Designing a minibinder against a Brucella winged helix-turn-helix regulator

The target was a winged helix-turn-helix transcriptional regulator from Brucella, or possibly one domain of it. Residues are numbered along each chain as shown.

Target sequence: MTIHHNYSELNENALSTARFLVGFANPTRLRILSRLLDGECSVGDMAEWLNISQSALSQHLAKLRELQLVATRRHRQTIFYSAASPHIELLLSTLNGLRLPKADIQDINIGAYPRHA

The site combined a largely polar helical surface, including Gln54, Ser55, Ser58, Gln59 and Arg65, with the strands and loop bearing Arg74, Gln77, Ile79 and Tyr81. Val43, on a neighboring helix, offered additional nonpolar surface. The binder had 76 residues and met the site mainly through its second and third helices.

Starting binder: MPGFDEEEFDSVAEAIEKEYGDNSDAALHFIEAAGVAAKRGNLQDVLNLLKFLLAAVPPDGEIARRIRSNYDRLAS

Folding the sequences together gives this model.
Amino acid sequence: MTIHHNYSELNENALSTARFLVGFANPTRLRILSRLLDGECSVGDMAEWLNISQSALSQHLAKLRELQLVATRRHRQTIFYSAASPHIELLLSTLNGLRLPKADIQDINIGAYPRHA
Amino acid sequence: MPGFDEEEFDSVAEAIEKEYGDNSDAALHFIEAAGVAAKRGNLQDVLNLLKFLLAAVPPDGEIARRIRSNYDRLAS
């Protein structure tokens, strides 16, 4: 097996790569993105599935829209969200294969302060 | 939730879709989300979402006036 450690494209695209990863650096957004791989979803159905407030969901979806990780489609009065990047499936598949240490809510210190909705 | 009128929210959503068509996605997201929040009884969530909705529609139109009326009724 030949492993080639050429990261020149990653280094040249570090800002874009970091922005892309911000979309995944949140438990709620990971759940949103993984659900959207199974098909599009309305905002009402998503909030019920996640058991969070509509305002909290809207903030996460706004972040994902800003990062261009989700797209919308309108049918009549209903808005459906879908995954907008083919790279989402690749990254989520990779993350799903990792053997990360189990996290407890009391053991998690990601970023400055917890953000739970 | 006191003051919540599901038929009024559905009517506003229909008006948004008819009036703005292809430019209605953000507004439809917020009115749908507000309706869900209202069914959960979360008044502050509804009021927050109606403010987001006001920012997503032309401010001088009939739809904006209806949204403000619903906001004021629910906030009273």

All structures and effects on binding described here were computed, and none was tested by experiment. Each round made one or more swaps in the best design so far and was judged against it.

Round 1. For this binder, H29F was predicted to hinder binding. His29, in helix 2, had rested against the target's Val43, Ser58, Leu61 and Tyr81, hydrogen bonding to the serine and tyrosine. The variant could not be placed reliably on the target. Phenylalanine keeps a flat ring but lacks the nitrogens for those bonds, so shape alone was probably insufficient. His29 stayed.

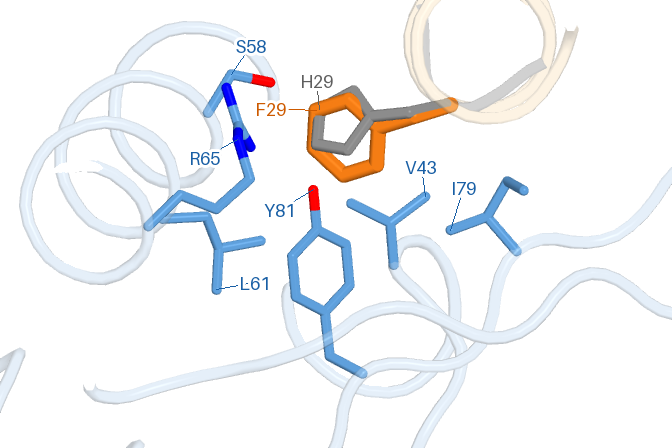
H29F laid onto the earlier pose, with the old side chain gray, the new one orange and target residues, including Ser58 and Tyr81, blue. In every panel, a dashed line is a polar contact in that particular model; the text follows the consensus of the predictions, so the two can differ.

Round 2. With E14R/L49F/F52Y, the modeled complex was probably looser than the best design so far. Glu14 in helix 1 had grazed the target's Gln77. In helix 3, Leu49 had lain against the target's Gln54 and Ser55, and Phe52 had brushed its Gln59. No dependable pose emerged, and the set was dropped. A ring at position 49 may have crowded the target helix, but no swap could be singled out.

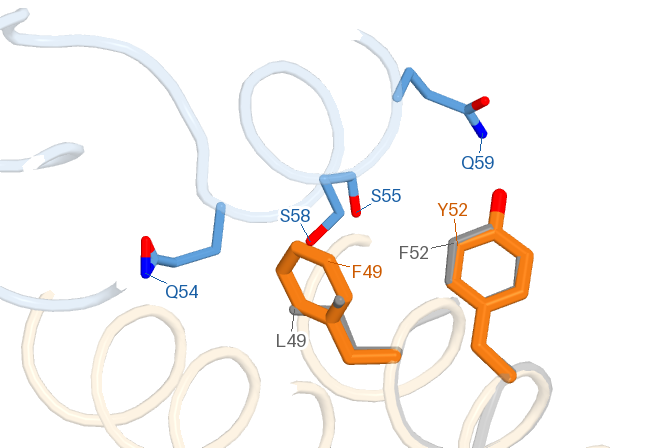
L49F and F52Y laid onto the earlier pose beside target Gln54, Ser55, Ser58 and Gln59.

Round 3. Swapped into the best design so far, N23D boosted predicted binding and was kept. Neither side chain at this loop position touched the target consistently, and the binder's Asp45 lost its packing against target Ser55. The contacts did not explain the gain, although an added negative charge might suit a site carrying several arginines.

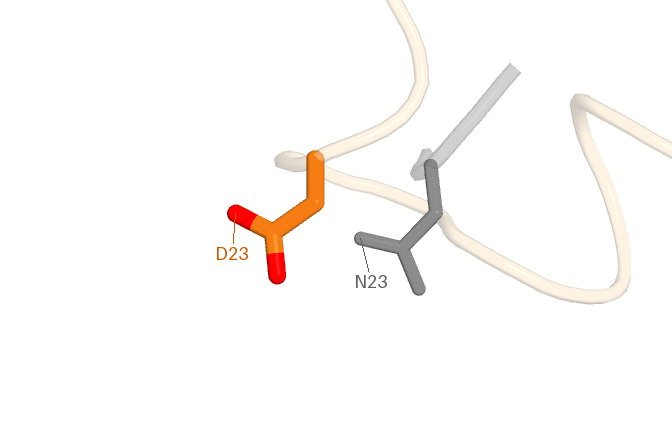
N23D, with no target residue near enough to be drawn.

Round 4. For this binder, E17D was neutral for predicted binding. Glu17 in helix 1, salt bridged to the target's Arg74 in the starting model, now only skimmed Arg74 and Arg76. The shorter aspartate formed a salt bridge with Arg74, but an exposed ion pair competes with water and may add little. Glu17 was retained.

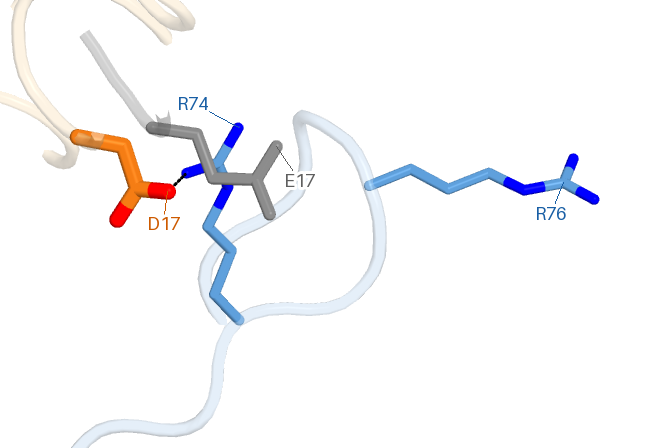
E17D beside target Arg74 and Arg76.

Round 5. The H29W/V36H/R40N variant was computed to be much looser, and it was discarded. It replaced the hydrogen-bonding His29, the Val36 that met the target's Gly44 and Gln54, and a loop arginine that just reached the target's Glu48. Its placement was uncertain. Tryptophan is bulkier than histidine and cannot reproduce its bonding geometry, which offered one possible cause among the three swaps.

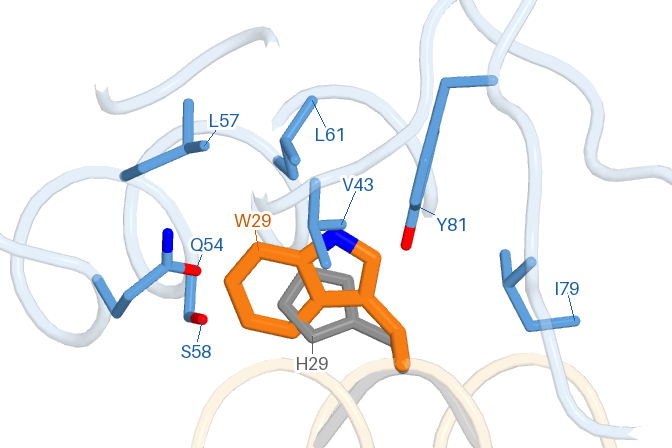
H29W laid onto the earlier pose among target residues including Val43, Ser58, Leu61 and Tyr81.

Round 6. Introducing S24E sharply impaired predicted binding. Ser24, in the loop before helix 2, had made no lasting target contact, yet the variant had no trustworthy pose and was set aside. The contacts gave no explanation. Serine often caps the start of a helix, so the damage may have been within the binder.

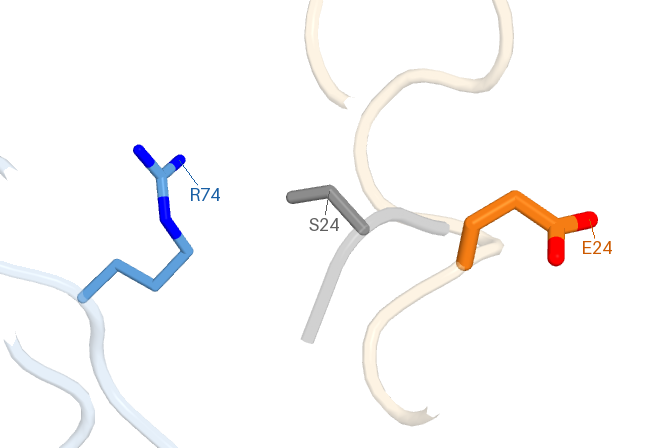
S24E near target Arg74.

Round 7. For this binder, K51E was expected to hinder binding. This helix 3 position made no regular contact with the target as either lysine or glutamate, leaving the loss unexplained. Together with the previous round, it showed that negative charge was no general benefit. Lys51 remained.

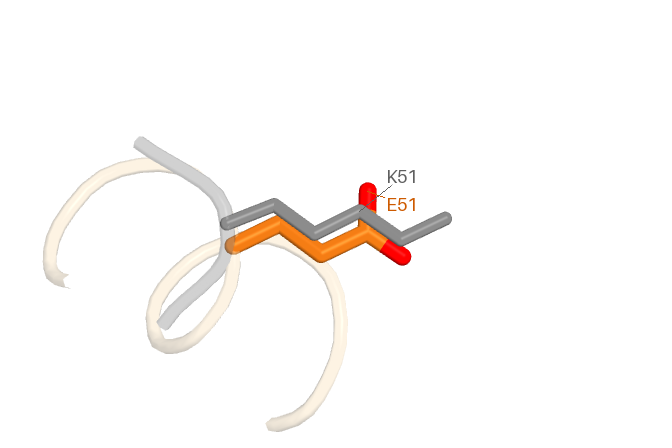
K51E, with no target residue within drawing range.

Round 8. With A37L, the modeled complex was far looser than the best design so far. Ala37 in helix 2 had sat against the target's Gln54, whereas the leucine variant found no convincing fit. The space probably accommodated a methyl group but not a larger, branched side chain. Alanine was retained.

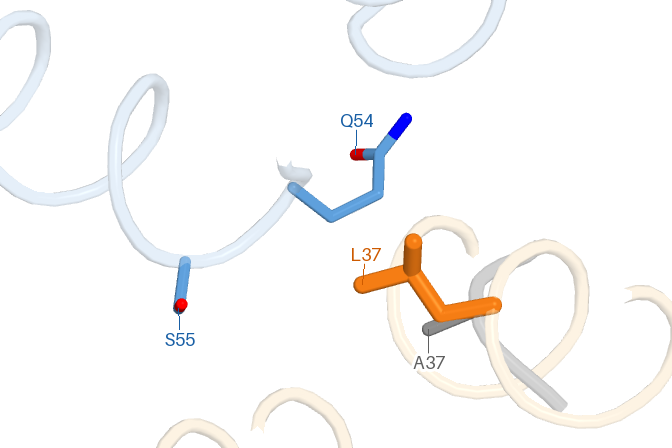
A37L laid onto the earlier pose beside target Gln54 and Ser55.

Round 9. Swapped in, V36I boosted predicted binding and was carried forward. Valine in helix 2 had touched the target's Gly44 and Gln54; isoleucine touched only Gln54. The binder's Asp45 regained its packing against target Ser55, while Ala37 lost contact with Gln54. The extra carbon may have improved the fit along the glutamine side chain, even without a broader footprint.

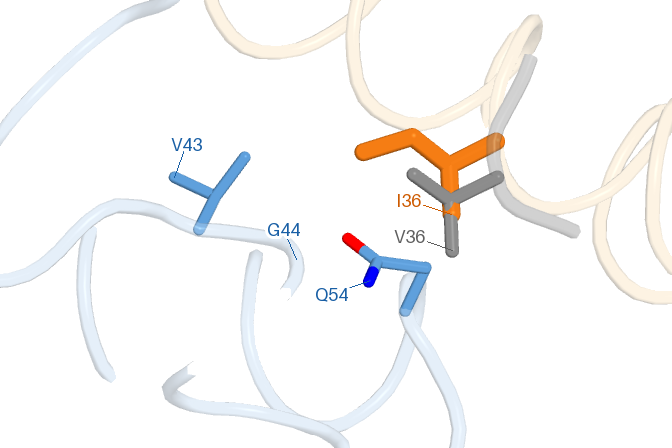
V36I beside target Val43, Gly44 and Gln54.

Round 10. For this binder, I31E was predicted to hinder binding severely. Ile31 in helix 2 had no persistent target contact, so no lost interaction accounted for the variant's uncertain docking. Putting a charge in place of a hydrophobic side chain may have disturbed the binder's own helix packing. Ile31 stayed.

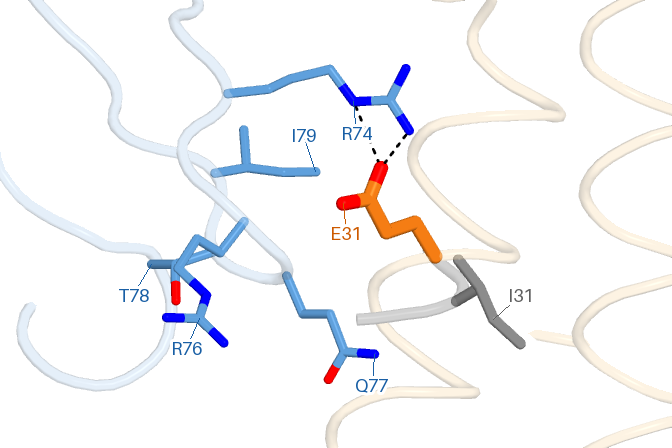
I31E near target Arg74, Gln77 and Ile79.

Round 11. The F52M variant was probably tighter in the model, and it became the best design so far. Phe52 in helix 3 had by now settled against the target's Ser55 and Gln59, and methionine kept only the Gln59 contact. A slim, flexible side chain may have followed this polar helical surface more easily than a rigid ring.

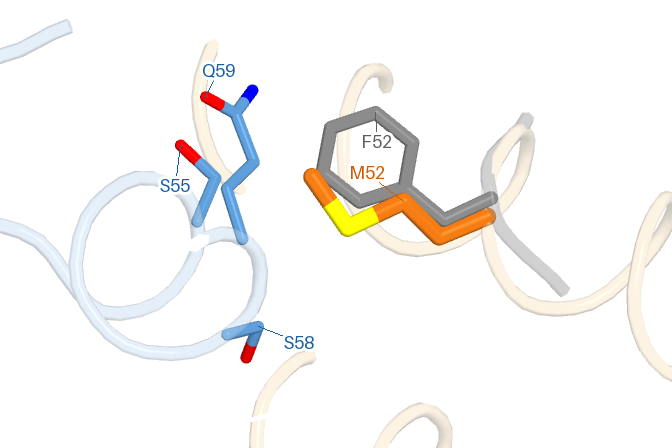
F52M beside target Ser55, Ser58 and Gln59.

Round 12. Introducing F30Y/E32P/D45K greatly impaired predicted binding. The binder's Phe30 had touched target Ser58. Its Glu32 had met target Val43 and Thr78 and hydrogen bonded to the backbone of Ile79. Its Asp45 had bonded to the backbone of target Gln54 and Ser55 and to the serine side chain. The variant lacked a reliable pose and was dropped. Proline could have disrupted helix 2, and lysine cannot accept hydrogen bonds as aspartate does, but these effects were not separated.

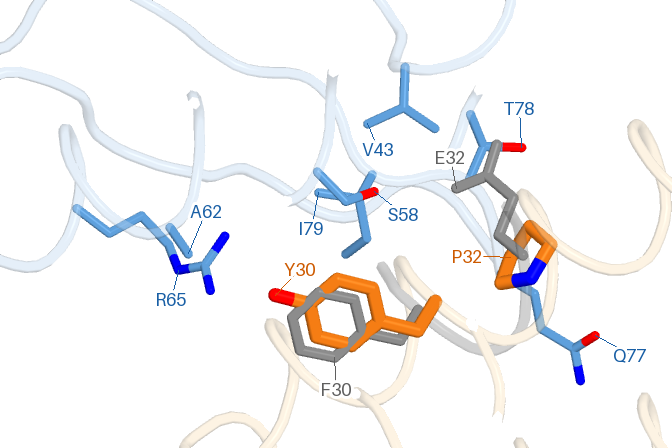
E32P and F30Y laid onto the earlier pose near target Val43, Ser58, Thr78 and Ile79.

Round 13. For this binder, E32Q hindered predicted binding and was not kept. Glutamine preserved the contacts with target Val43 and Thr78 and the bond to the Ile79 backbone. It also gained packing against Ile79, which the binder's His29 lost. In this pose, a neutral amide may have been a weaker partner for the backbone than a carboxylate.

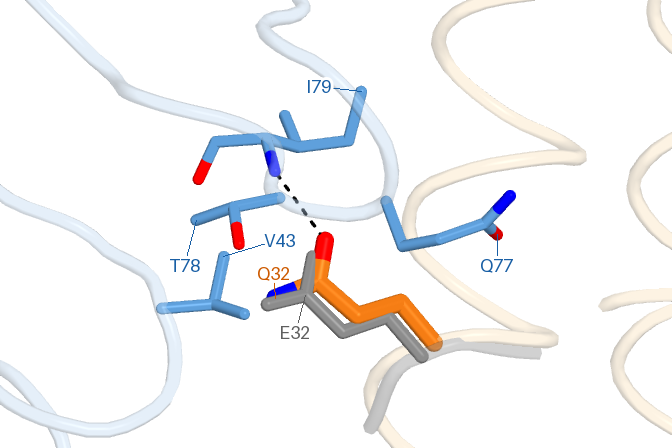
E32Q beside target Val43, Thr78 and Ile79.

Round 14. With A34Y, the complex was computed to be much looser. Ala34 in helix 2 had made no stable target contact; tyrosine reached the target's Gln77, and the binder shifted. Its Asp25 gained a salt bridge and its Leu28 a packing contact with target Arg65, while its Ile31 met target Ile79. However, the binder's Ala13 left target Gln77, and its Gly21 backbone and Ser24 lost hydrogen bonds they had by then formed with target Arg74. The new contacts apparently did not repay those losses, and the swap was set aside.

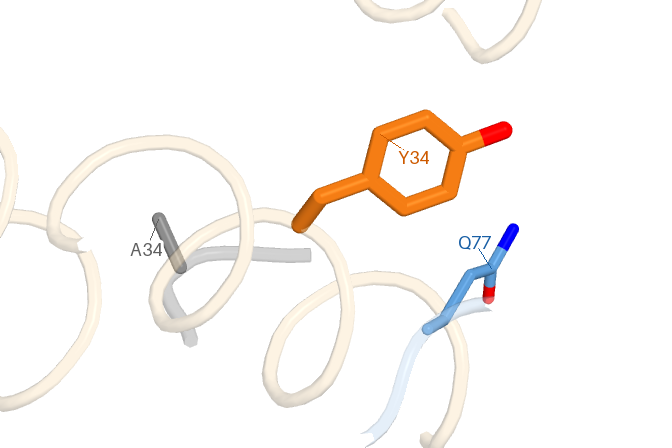
A34Y beside target Gln77, with the old binder laid onto the new pose.

Round 15. Swapped into the current design, H29F strongly impaired predicted binding. His29 now hydrogen bonded to the target's Arg65 as well as Ser58 and Tyr81, and also touched its Val43, Leu61 and Ile79. Phenylalanine again gave no credible pose. The penalty was larger than in round 1, perhaps because more polar bonding was at stake, and histidine stayed.

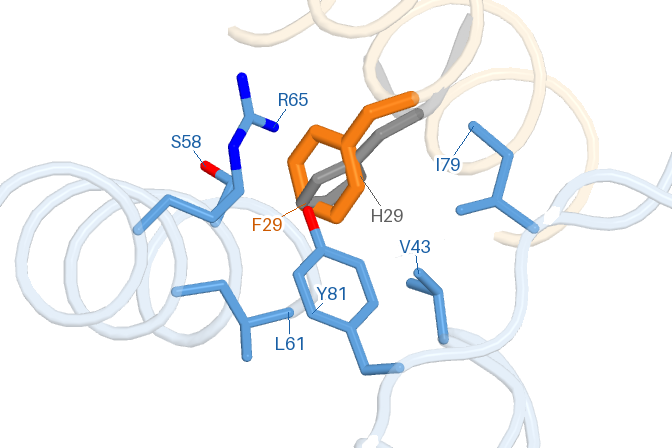
H29F among target residues including Ser58, Arg65, Ile79 and Tyr81.

Round 16. For this binder, K18E/E32Q/A34Y was predicted to help binding, and all three swaps were kept. Tyr34 again met the target's Gln77 and the pose shifted, with the same losses and the same Arg65 contacts as in round 14. The binder's Ile31 gained contact with target Arg74. Gln32 stayed against target Val43 but left Thr78 and Ile79, hydrogen bonding to Gln54 instead. Position 18, in helix 1, had no consistent target contact before or after.

Two of these swaps had each been unfavorable alone. Glutamine, which can both donate and accept hydrogen bonds, may have suited the shifted pose that accompanied tyrosine. K18E was never tried separately, however, so the gain belonged to the combination.

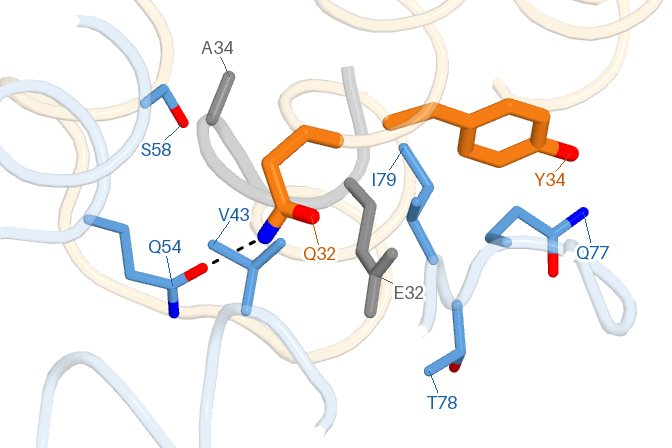
E32Q and A34Y near target Val43, Gln54, Gln77 and Ile79.

Round 17. The I31E variant was far looser by prediction than the best design so far, and it was rejected. Ile31 now lay against the target's Arg74, Gln77 and Ile79. Despite the nearby arginine, glutamate yielded no well-defined complex. Since it had also failed before these contacts existed, isoleucine probably supported the binder's own structure as well as the interface.

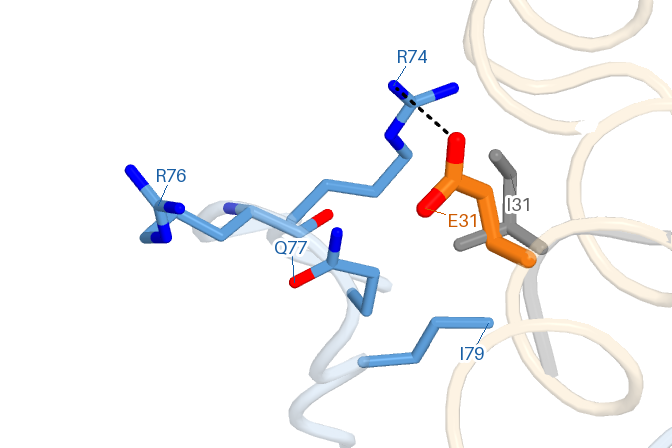
I31E beside target Arg74, Gln77 and Ile79.

Round 18. Introducing D45Y severely impaired predicted binding. Asp45 in helix 3 had nestled against the target's Ser53, Gln54 and Ser55, bonding to the backbone of the latter two and to the Ser55 side chain. A compact carboxylate is well suited to the free backbone NH groups at the start of a helix. Tyrosine probably lacked both the charge and the fit, and its pose was unresolved. Asp45 was retained.

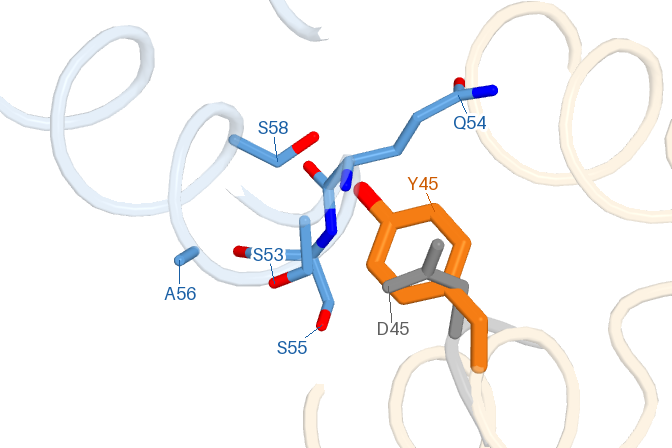
D45Y laid onto the earlier pose beside target Ser53, Gln54 and Ser55.

The best design overall came from round 16 and carried K18E/N23D/E32Q/A34Y/V36I/F52M. It had a confidently modeled interface and was predicted to bind far better than the starting binder.

Final binder: MPGFDEEEFDSVAEAIEEEYGDDSDAALHFIQAYGIAAKRGNLQDVLNLLKMLLAAVPPDGEIARRIRSNYDRLAS

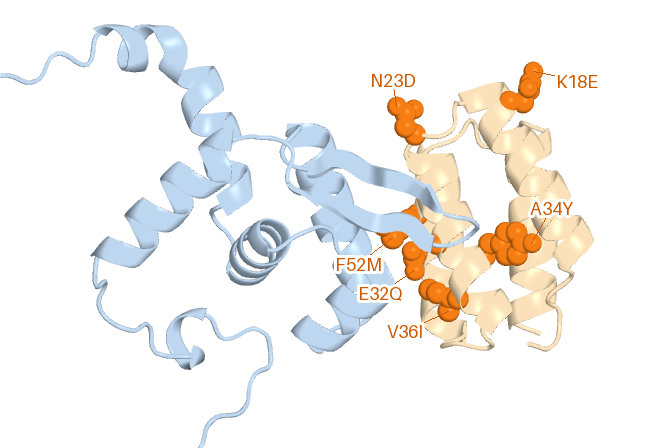
The final complex, with the target pale blue, the binder pale orange and side chains that differ from the start as orange spheres.

The predictions favored a binder that gripped the start of the target's Gln54 helix through a small acidic side chain, Asp45. Around it, the binder's Asn48 hydrogen bonded to target Ser55, and Leu49 lay against the same residue. Aliphatic side chains suited this surface: Ile36 against target Gln54, and the flexible Met52 against target Ser58 and Gln59.

Across the rest of the site, the favored design paired its acidic Glu17 and Asp25 with the target's Arg74 and Arg65, and covered target Ile79 with the hydrophobic Leu28 and Ile31. The binder's Gln32 supplied an amide to target Gln54 and its Tyr34 a ring against target Gln77, but they were favored only together and alongside Glu18. Histidine, a ring able to hydrogen bond, was preferred at binder position 29 whenever tested, although it was not among the main contacts of the final pose.

The predictions argued against phenylalanine at binder position 29, added bulk at 37, tyrosine at 45, and glutamate at 24, 31 or 51. Extra negative charge and extra contacts were favored only in particular settings, and the value of a side chain depended on the swaps that accompanied it.